# Substitutions in an antibody Fv modelled against an IraD/Gp25-like protein

The target was the IraD/Gp25-like domain-containing protein from Ephemeroptericola cinctiostellae.

Target sequence (residues unprefixed): MDKYTGRALTPLRHLSQSIVVILTTPIGSRVMRRDFGSMLPRLVDRPVNLRFRTDVYYAVAEALKRWEPRVKVKSVALRLISDGKVRIDLWLDVLLSSGRRVPFTLDFELGRAA

Starting Fv (heavy chain H: and light chain L:, each numbered sequentially): VH: EVQLVESGGGLVQPGGSLRLSCAASGFTLSSSVIHWVRQAPGKGLEWVASIHTSSGSTSYADSVKGRFTISADTSKNTAYLQMNSLRAEDTAVYYCARSNSFRIQGEPVPVGSDYWGQGTLVTVSS VL: DIQMTQSPSSLSASVGDRVTITCRASQSIDYDLAWYQQKPGKAPKLLIYSADKLHSGVPSRFSGSRSGTDFTLTISSLQPEDFATYYCQQLYSGLTFGQGTKVEIK

Folding the sequences together gives this model.
């Protein structure tokens, strides 16, 4: 039995996994690509302050601008969940091969980085 | 830390029933994809059933359809596998597993099982 | 049902060897494939997701690739801890596993 919802989501799954890898990889943590990743893991390890939401937005936007240019960040939110983990909510536009922009949302968990 | 702990395995006669439990800790079941995967002694892995806890949507392998029911109780952070009309070929170690998932448009998308329990043995024998 | 034909069923190799394991899907599954490692008496561990993405904490000597319906797991330089059984799993529809490949010390 096919999962129709899963098949319709297959192109976005691959793109979304790329985005999650970029955003959950601390810059400098990969031996072969030390500039790969984002500042996001380091930001979520720090105490929240008045500029925190702006810093989160720019960390996400800068990383995706560099490493996943098929998407444009519209909005970012961060929610604290139980056991010290955070959930990142993204509102994105994806640029299709046709040139059209399609909105989509993506959320994922991020644990504290080492 | 994320943990899954299976329980409820044991020896049962053909035609009998068992209910397996999968207690989760370190994450909330309410927006998860949980699988049961079994492995007969000396054999490979076989997917049995899945539940998307957000929608309640379930799916089953053909070999267990009509006999097994997967469910979840999010208030107890526990998934279940009700196994009825058991047969000798159902003898296996049963694992529960959580898919590594994110959500697209709010729907969880399984991409591979990143956490597994240690399994519980079910033996179906006369 | 989507059938996953995994080959070889077993192989013998020495530490330092390059090892290649293949899974072929009976129909297109896009990139919806995972690779697992399992040692005797243990639960499987995820190595590769989405055909070619390395799971967190997995050594970089592991890699995955896709060519059409053929999927390959490669271990670039086999280590003593890599002697295990490897499984592919499709996640397109019905979540079926390949039959496994046992990697043994030569």
């Amino acid at each position: 039995m096919d999962k129709y919802t899963g098949r319709a989501l297959t192109p976005l799954r691959h793109l979304s996994q790329s985005i999650v890898v970029i955003l959950t990889t601390p810059i400098g943590s990969r031996v072969m690509r030390r500039d790969f990743g984002s500042m996001l893991p380091r930001l979520v390890d720090r105490p929240v302050n008045l500029r925190f939401r702006t810093d989160v937005y720019y960390a996400v936007a800068e990383a995706l601008k560099r490493w996943e240019p098929r998407v444009k960040v519209k909005s970012v939110a961060l929610r604290l969940i139980s056991d010290g983990k955070v959930r990142i909510d993204l509102w994105l536009d994806v640029l299709l091969s046709s040139g059209r922009r399609v909105p989509f949302t993506l959320d994922f968990e991020l644990g504290r980085a080492a | 830390e994320v943990q899954l702990v299976e329980s409820g395995g044991g020896l049962v006669q053909p035609g009998g029933s068992l209910r397996l439990s999968c207690a989760a800790s370190g994450f909330t079941l309410s927006s998860s994809v949980i699988h049961w995967v079994r492995q007969a002694p000396g054999k490979g892995l076989e997917w049995v059933a899945s539940i998307h806890t957000s929608s309640g949507s379930t799916s089953y392998a053909d070999s267990v359809k009509g006999r097994f029911t997967i469910s979840a109780d999010t208030s107890k952070n526990t998934a279940y596998l009700q196994m009825n009309s058991l047969r000798a070929e159902d003898t296996a170690v049963y694992y529960c597993a959580r898919s590594n998932s994110f959500r697209i448009q709010g729907e969880p998308v399984p991409v591979g099982s990143d956490y597994w329990g240690q399994g519980t043995l079910v033996t179906v024998s006369s | 049902d989507i059938q996953m034909t995994q080959s070889p069923s077993s192989l013998s190799a020495s530490v330092g060897d390059r090892v290649t394991i293949t899974c072929r899907a009976s129909q297109s599954i896009d990139y919806d494939l995972a690779w697992y490692q399992q040692k005797p008496g243990k639960a499987p561990k995820l190595l590769i997701y989405s055909a070619d993405k390395l799971h967190s904490g997995v050594p970089s000597r592991f890699s995955g690739s896709r060519s059409g319906t053929d999927f390959t797991l490669t271990i670039s330089s086999l280590q003593p801890e890599d002697f295990a059984t490897y499984y592919c799993q499709q996640l397109y529809s019905g979540l079926t596993f390949g039959q496994g490949t046992k990697v043994e010390i030569k």

All structures and changes in binding came from a prediction model, and none was measured.

## H:F102D+L:D32G

In this binder, H:F102D+L:D32G sharply reduced predicted binding. H:F102, in CDR-H3, had lain between helical S16 and Q17 and strand residues L106 and F108, while L:D32, in CDR-L1, had formed a salt bridge with R13. The variant could not be placed reliably. Putting a charge against hydrophobic residues and deleting an ion pair were both plausible costs, but their shares could not be separated. The starting design remained the running best.

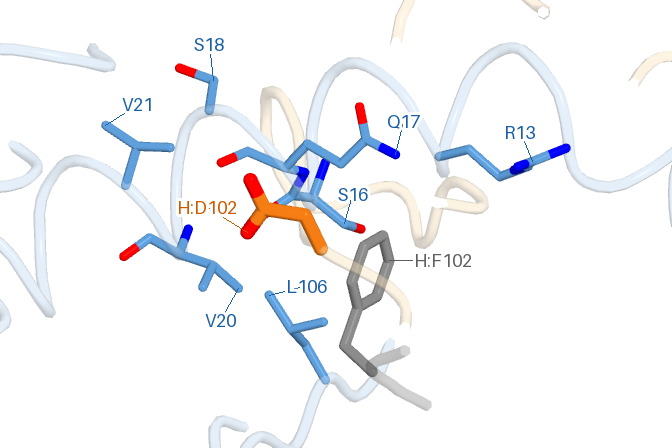
H:F102D laid onto the earlier pose, with the old side chain gray, the new one orange, and target residues including S16, Q17 and L106 blue. These views use one predicted model apiece and draw its polar contacts as dashes; the discussion ignores those that don't recur across predictions.

## H:V111M

With H:V111M, predicted binding deteriorated relative to the running best. This CDR-H3 valine had only grazed R13 and Q17, and the longer, unbranched methionine left the pose uncertain. Such marginal contacts did not explain the loss, and the valine stayed.

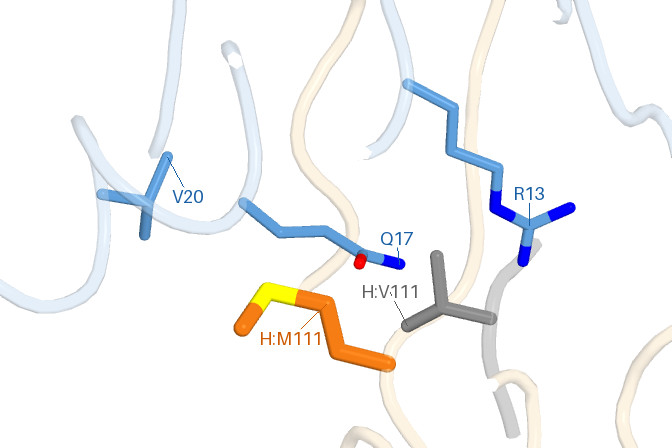
H:V111M beside target R13, Q17 and V20.

## H:T28N+H:L29I

H:T28N+H:L29I, within CDR-H1, favored binding in the model. H:T28 had brushed S82, but the asparagine made no lasting contact, and neither did leucine or isoleucine at H:29. The pose shifted, so the benefit may have come indirectly, through the loop's shape or the seating of the Fv. Both substitutions were carried forward in the new running best.

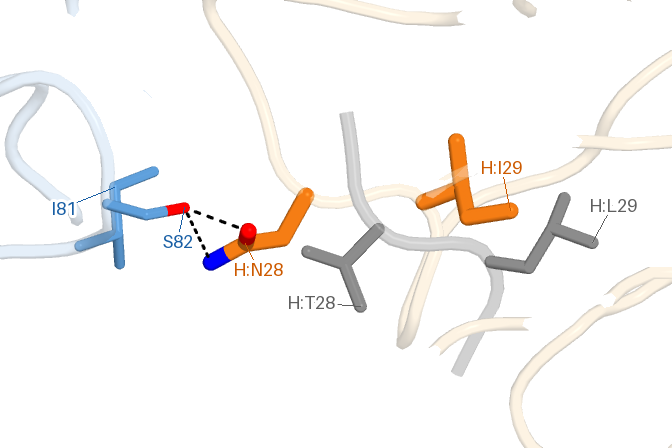
H:T28N+H:L29I with target I81 and S82.

## H:S101E

H:S101E was predicted to bind far more loosely than the running best. The backbone of this CDR-H3 serine had hydrogen-bonded to R87, on a target strand, and with glutamate no dependable pose emerged. An acid near an arginine might have looked attractive, but the existing bond used the main chain and gave no assurance that a longer side chain would fit. The serine was retained.

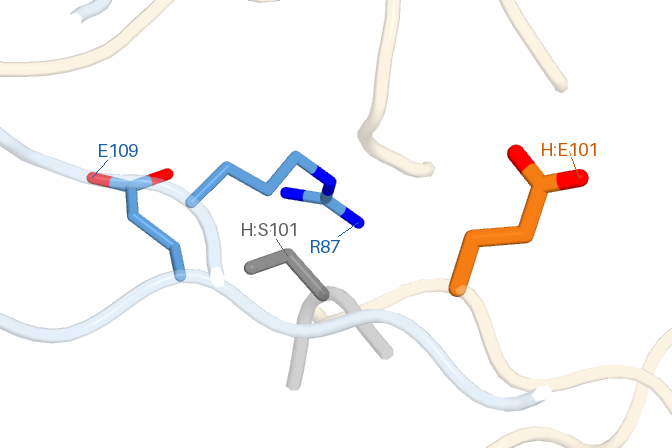
H:S101E superimposed on the earlier pose, with target R87 and E109.

## H:Q105E+H:V111M+L:K53Y

The outcome of H:Q105E+H:V111M+L:K53Y was a large loss of predicted binding. In CDR-H3, H:Q105 had rested against target F104 and hydrogen-bonded to T105 through both backbone and side chain, while H:V111 had just reached Q17. L:K53, in CDR-L2, had leaned on V21. With three changes and no trustworthy pose, the loss could not be assigned to any one substitution, and the design was dropped.

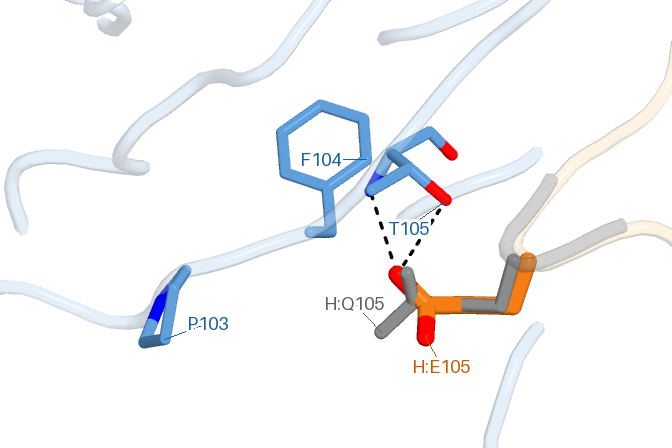
H:Q105E with target P103, F104 and T105.

## L:K53Y

Per the model, binding after L:K53Y alone moved steeply downward. The lysine had contacted V21 on the target helix, whereas the tyrosine variant found no settled position. A rigid ring may have fitted poorly where a flexible chain had lain, or the positive charge may have mattered. The running best kept its lysine.

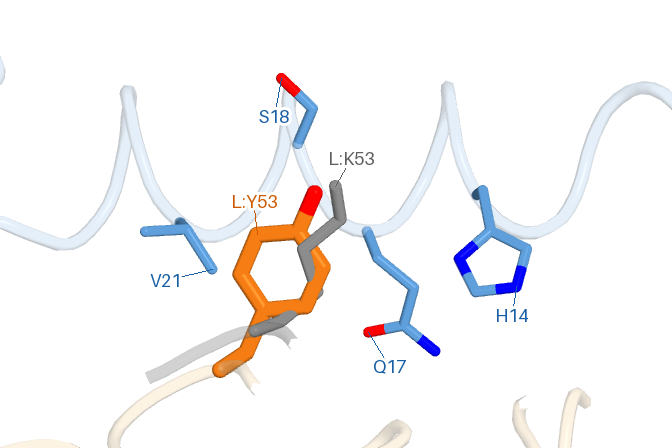
L:K53Y near target H14, Q17, S18 and V21.

## H:Q105E

On its own, H:Q105E greatly reduced predicted binding. The glutamine's contacts with target F104 and T105 gave way to an uncertain pose. Glutamate has nearly the same shape, but it is charged and lacks the amide's hydrogen-bond donor. That suggested the edge of this target strand needed a neutral partner able to donate to its backbone. The glutamine stayed.

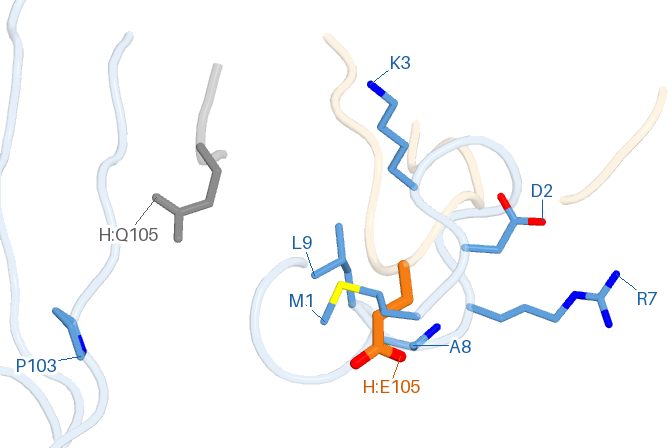
H:Q105E overlaid on the earlier pose, with target residues including D2, R7, L9 and P103.

## H:S30F

With H:S30F, modelled binding deteriorated severely against the running best. This CDR-H1 serine had made no persistent contact with the target, and the phenylalanine variant could not be docked with confidence. No lost serine contact accounted for the result, and the design was set aside.

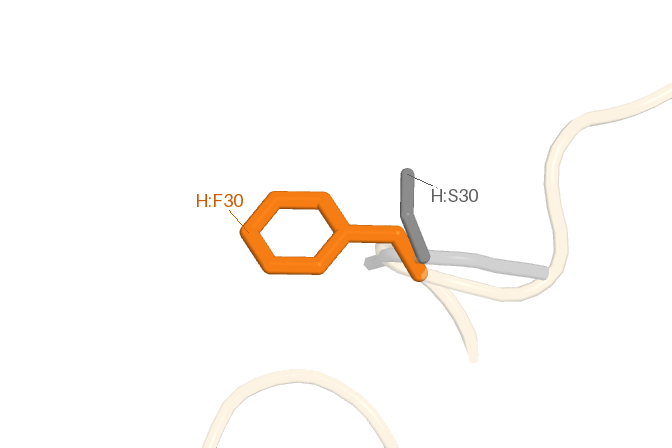
H:S30F laid onto the earlier pose, with no target residue close enough to be drawn.

## H:S54N+H:I104F

H:S54N+H:I104F, in CDR-H2 and CDR-H3 respectively, strongly disfavored predicted binding. H:S54 had lacked a steady partner, while H:I104 had sat against L12, R13 and S16 on the helix. Both side chains grew, but without a reliable pose it was unclear whether either one, or only the pair, was responsible. The running best was unchanged.

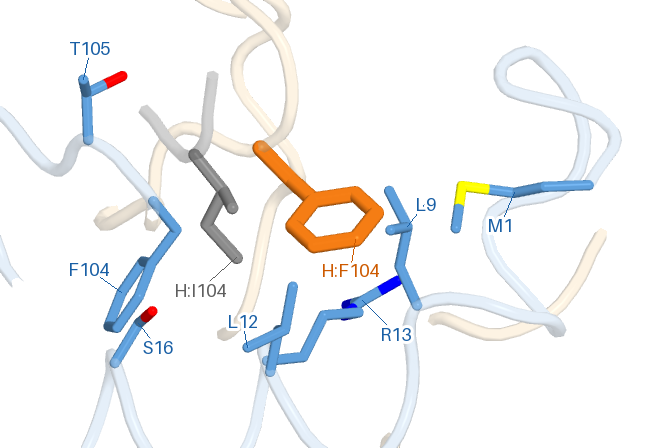
H:I104F superimposed on the earlier pose, with target residues including L12, R13, S16 and F104.

## H:S30F+H:Q105E

H:S30F+H:Q105E came out far looser than the running best in the prediction. H:S30 had no stable contact to lose, H:Q105 had held target F104 and T105, and the variant's placement was unresolved. Each substitution had been damaging alone, and neither rescued the other, so the pair was discarded.

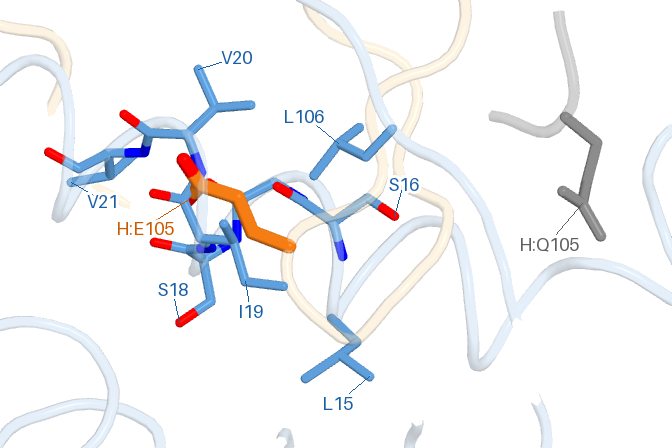
H:Q105E overlaid on the earlier pose, with target residues including S16, Q17, V20 and L106.

## H:I104Y+H:Q105E

The result of H:I104Y+H:Q105E was a heavy loss of computed binding. These neighbors had linked two parts of the target, the isoleucine touching the helix at L12, R13 and S16 and the glutamine bonding to the strand at T105. No convincing pose remained, and the design was dropped. Since H:Q105E alone had sufficed for a large loss, little could be concluded about the tyrosine.

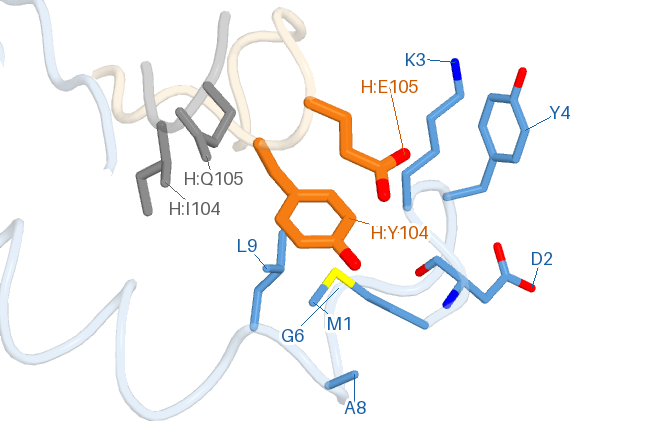
H:I104Y+H:Q105E laid onto the earlier pose, with target residues including M1, Y4, A8 and L9.

## H:N100R

According to the model, binding after H:N100R fell far below the running best. In this pose the CDR-H3 asparagine had no consistent target contact, and the long, positively charged arginine gave no well-defined complex. The contacts offered no explanation, and the asparagine stayed.

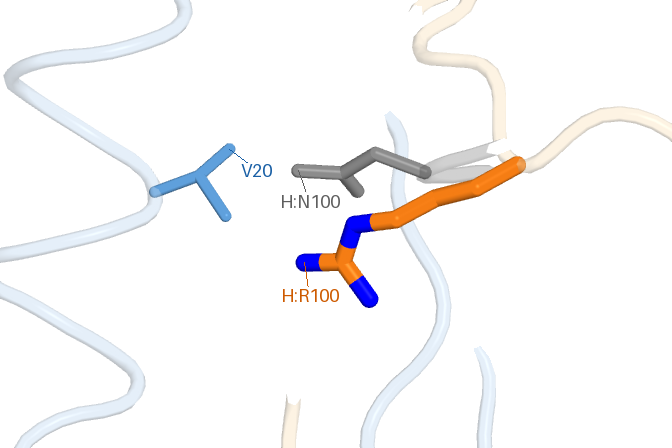
H:N100R with target V20.

## L:Y31P

In this Fv, L:Y31P cut predicted binding sharply. The CDR-L1 tyrosine had lain against target H14, and the proline variant had no secure pose. Proline removes the aromatic ring and restricts the backbone, so either lost packing or a distorted loop could have been the cause. The substitution was not kept.

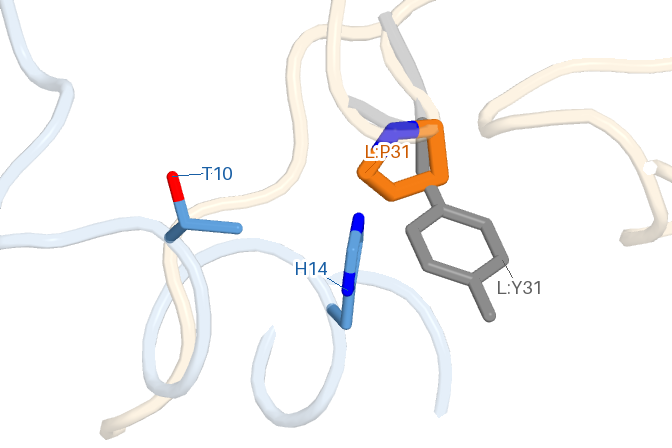
L:Y31P superimposed on the earlier pose, with target T10 and H14.

## H:S30F+H:I104F+H:V111M

With H:S30F+H:I104F+H:V111M, predicted binding improved greatly over the running best. The pose shifted, and H:F30 packed against I81, K85 and E109, where serine had made no steady contact. H:F104 kept the isoleucine's contacts with L12, R13 and S16 and also reached target F104 and L106, spanning helix and strand. H:M111 settled onto Q17, which valine had only skimmed.

Unchanged residues found partners too. H:N28 met G111 and hydrogen-bonded to the backbone of R112, and H:S31 met L110. H:R103 was no longer close to the like-charged R79.

H:S30F and H:V111M had each lost alone, and H:I104F had lost alongside H:S54N. The likeliest reading was that the larger hydrophobic side chains together supported a different seating, with one ring on the target's strands and another between helix and strand. None could be credited individually, and all three entered the new running best.

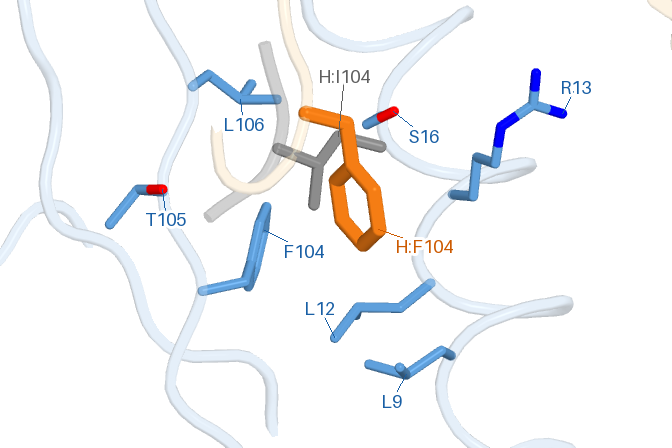
H:I104F among target L9, L12, R13, S16, F104, T105 and L106.

## H:N100R with H:F30, H:F104 and H:M111 present

On this background, H:N100R within CDR-H3 favored predicted binding. After the shift, the asparagine had been just within reach of V20 and T24. Arginine lay along V20 and V21 and hydrogen-bonded to T24 and T25, a good use of its aliphatic stem and polar tip that apparently outweighed the nearby positive charge of R30. H:N28 also gained packing against R112.

The same substitution had been very costly before, so its value seemed to depend on a pose that brought these partners within range. It was carried forward in the running best.

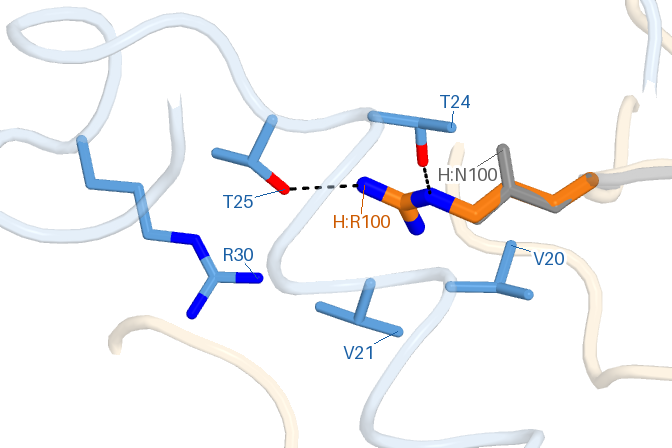
H:N100R with target V20, V21, T24, T25 and R30.

## H:S54G+H:V109W+L:Y31F

H:S54G+H:V109W+L:Y31F was predicted to be much looser than the running best. H:S54 had by then come to touch and hydrogen-bond to E109, and glycine lost both interactions. In CDR-H3, H:V109 had contacted R13 and Q17, but tryptophan kept only R13, and the neighboring H:P110 lost its backbone hydrogen bond to Q17. L:F31 retained the tyrosine's contacts with T10 and H14 and added R13.

The losses at E109 and Q17 were the most plausible causes, although no substitution was tested separately. None of the three was kept.

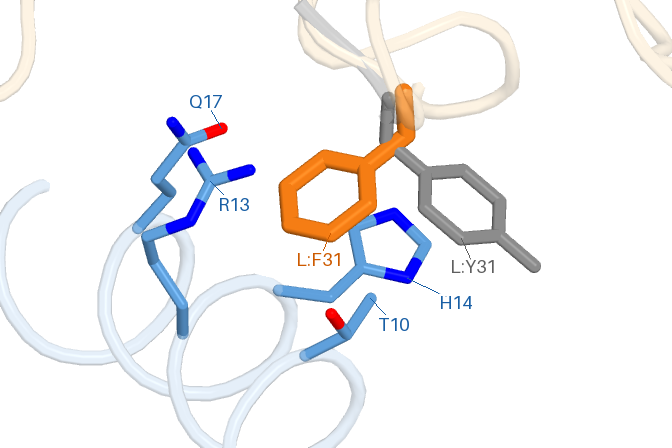
L:Y31F with target T10, R13, H14 and Q17.

## H:T28N+H:L29I+H:S30F+H:N100R+H:I104F+H:V111M

The best design overall carried these six heavy-chain substitutions and the original light chain. It was predicted to bind far better than the start, with a confidently modelled interface.

Its sequence: VH: EVQLVESGGGLVQPGGSLRLSCAASGFNIFSSVIHWVRQAPGKGLEWVASIHTSSGSTSYADSVKGRFTISADTSKNTAYLQMNSLRAEDTAVYYCARSRSFRFQGEPVPMGSDYWGQGTLVTVSS VL: DIQMTQSPSSLSASVGDRVTITCRASQSIDYDLAWYQQKPGKAPKLLIYSADKLHSGVPSRFSGSRSGTDFTLTISSLQPEDFATYYCQQLYSGLTFGQGTKVEIK

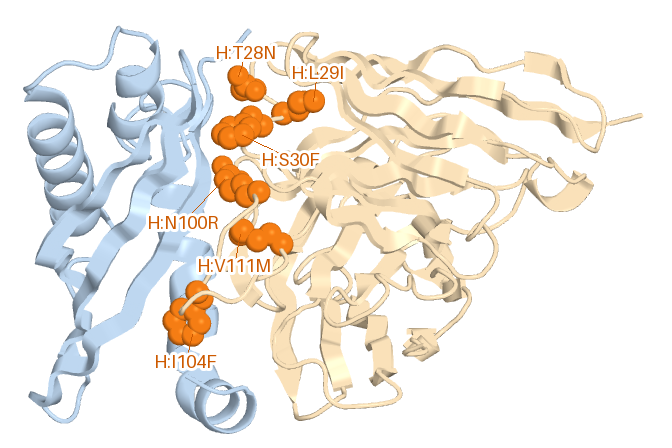
The whole final complex, with the target pale blue, the binder pale orange, and side chains that differ from the start as orange spheres.

The predictions favored a CDR-H3 that gripped the target's helix and strand together. Aromatic rings at H:102 and H:104 lay between the two, both touching S16 and L106. H:R103 and H:Q105 paired with the strand backbone, the arginine adding salt bridges to D107 and E109 and the neutral amide bonding to T105. Along the helix, a long side chain with a hydrogen-bonding tip at H:100 reached from V20 to T25, while H:V109, H:P110 and H:M111 surrounded Q17.

Around that core, the favored design placed an aromatic H:F30 against I81 and K85, an amide at H:28 by the R112 backbone, and a small hydroxyl at H:54 by E109. The light chain supplied a ring at L:31 for T10 and H14, an acid at L:32 for R13, and a flexible lysine at L:53 along the helix.

As single changes, the predictions argued against glutamate at H:101 or H:105, tyrosine at L:53 and proline at L:31. Evidence against aspartate at H:102, glycine at L:32 or H:54, and tryptophan at H:109 came only from combinations. Added bulk at H:30, H:100, H:104 and H:111 was favored only in particular company, so the predictions supported retesting a rejected substitution once the pose had moved.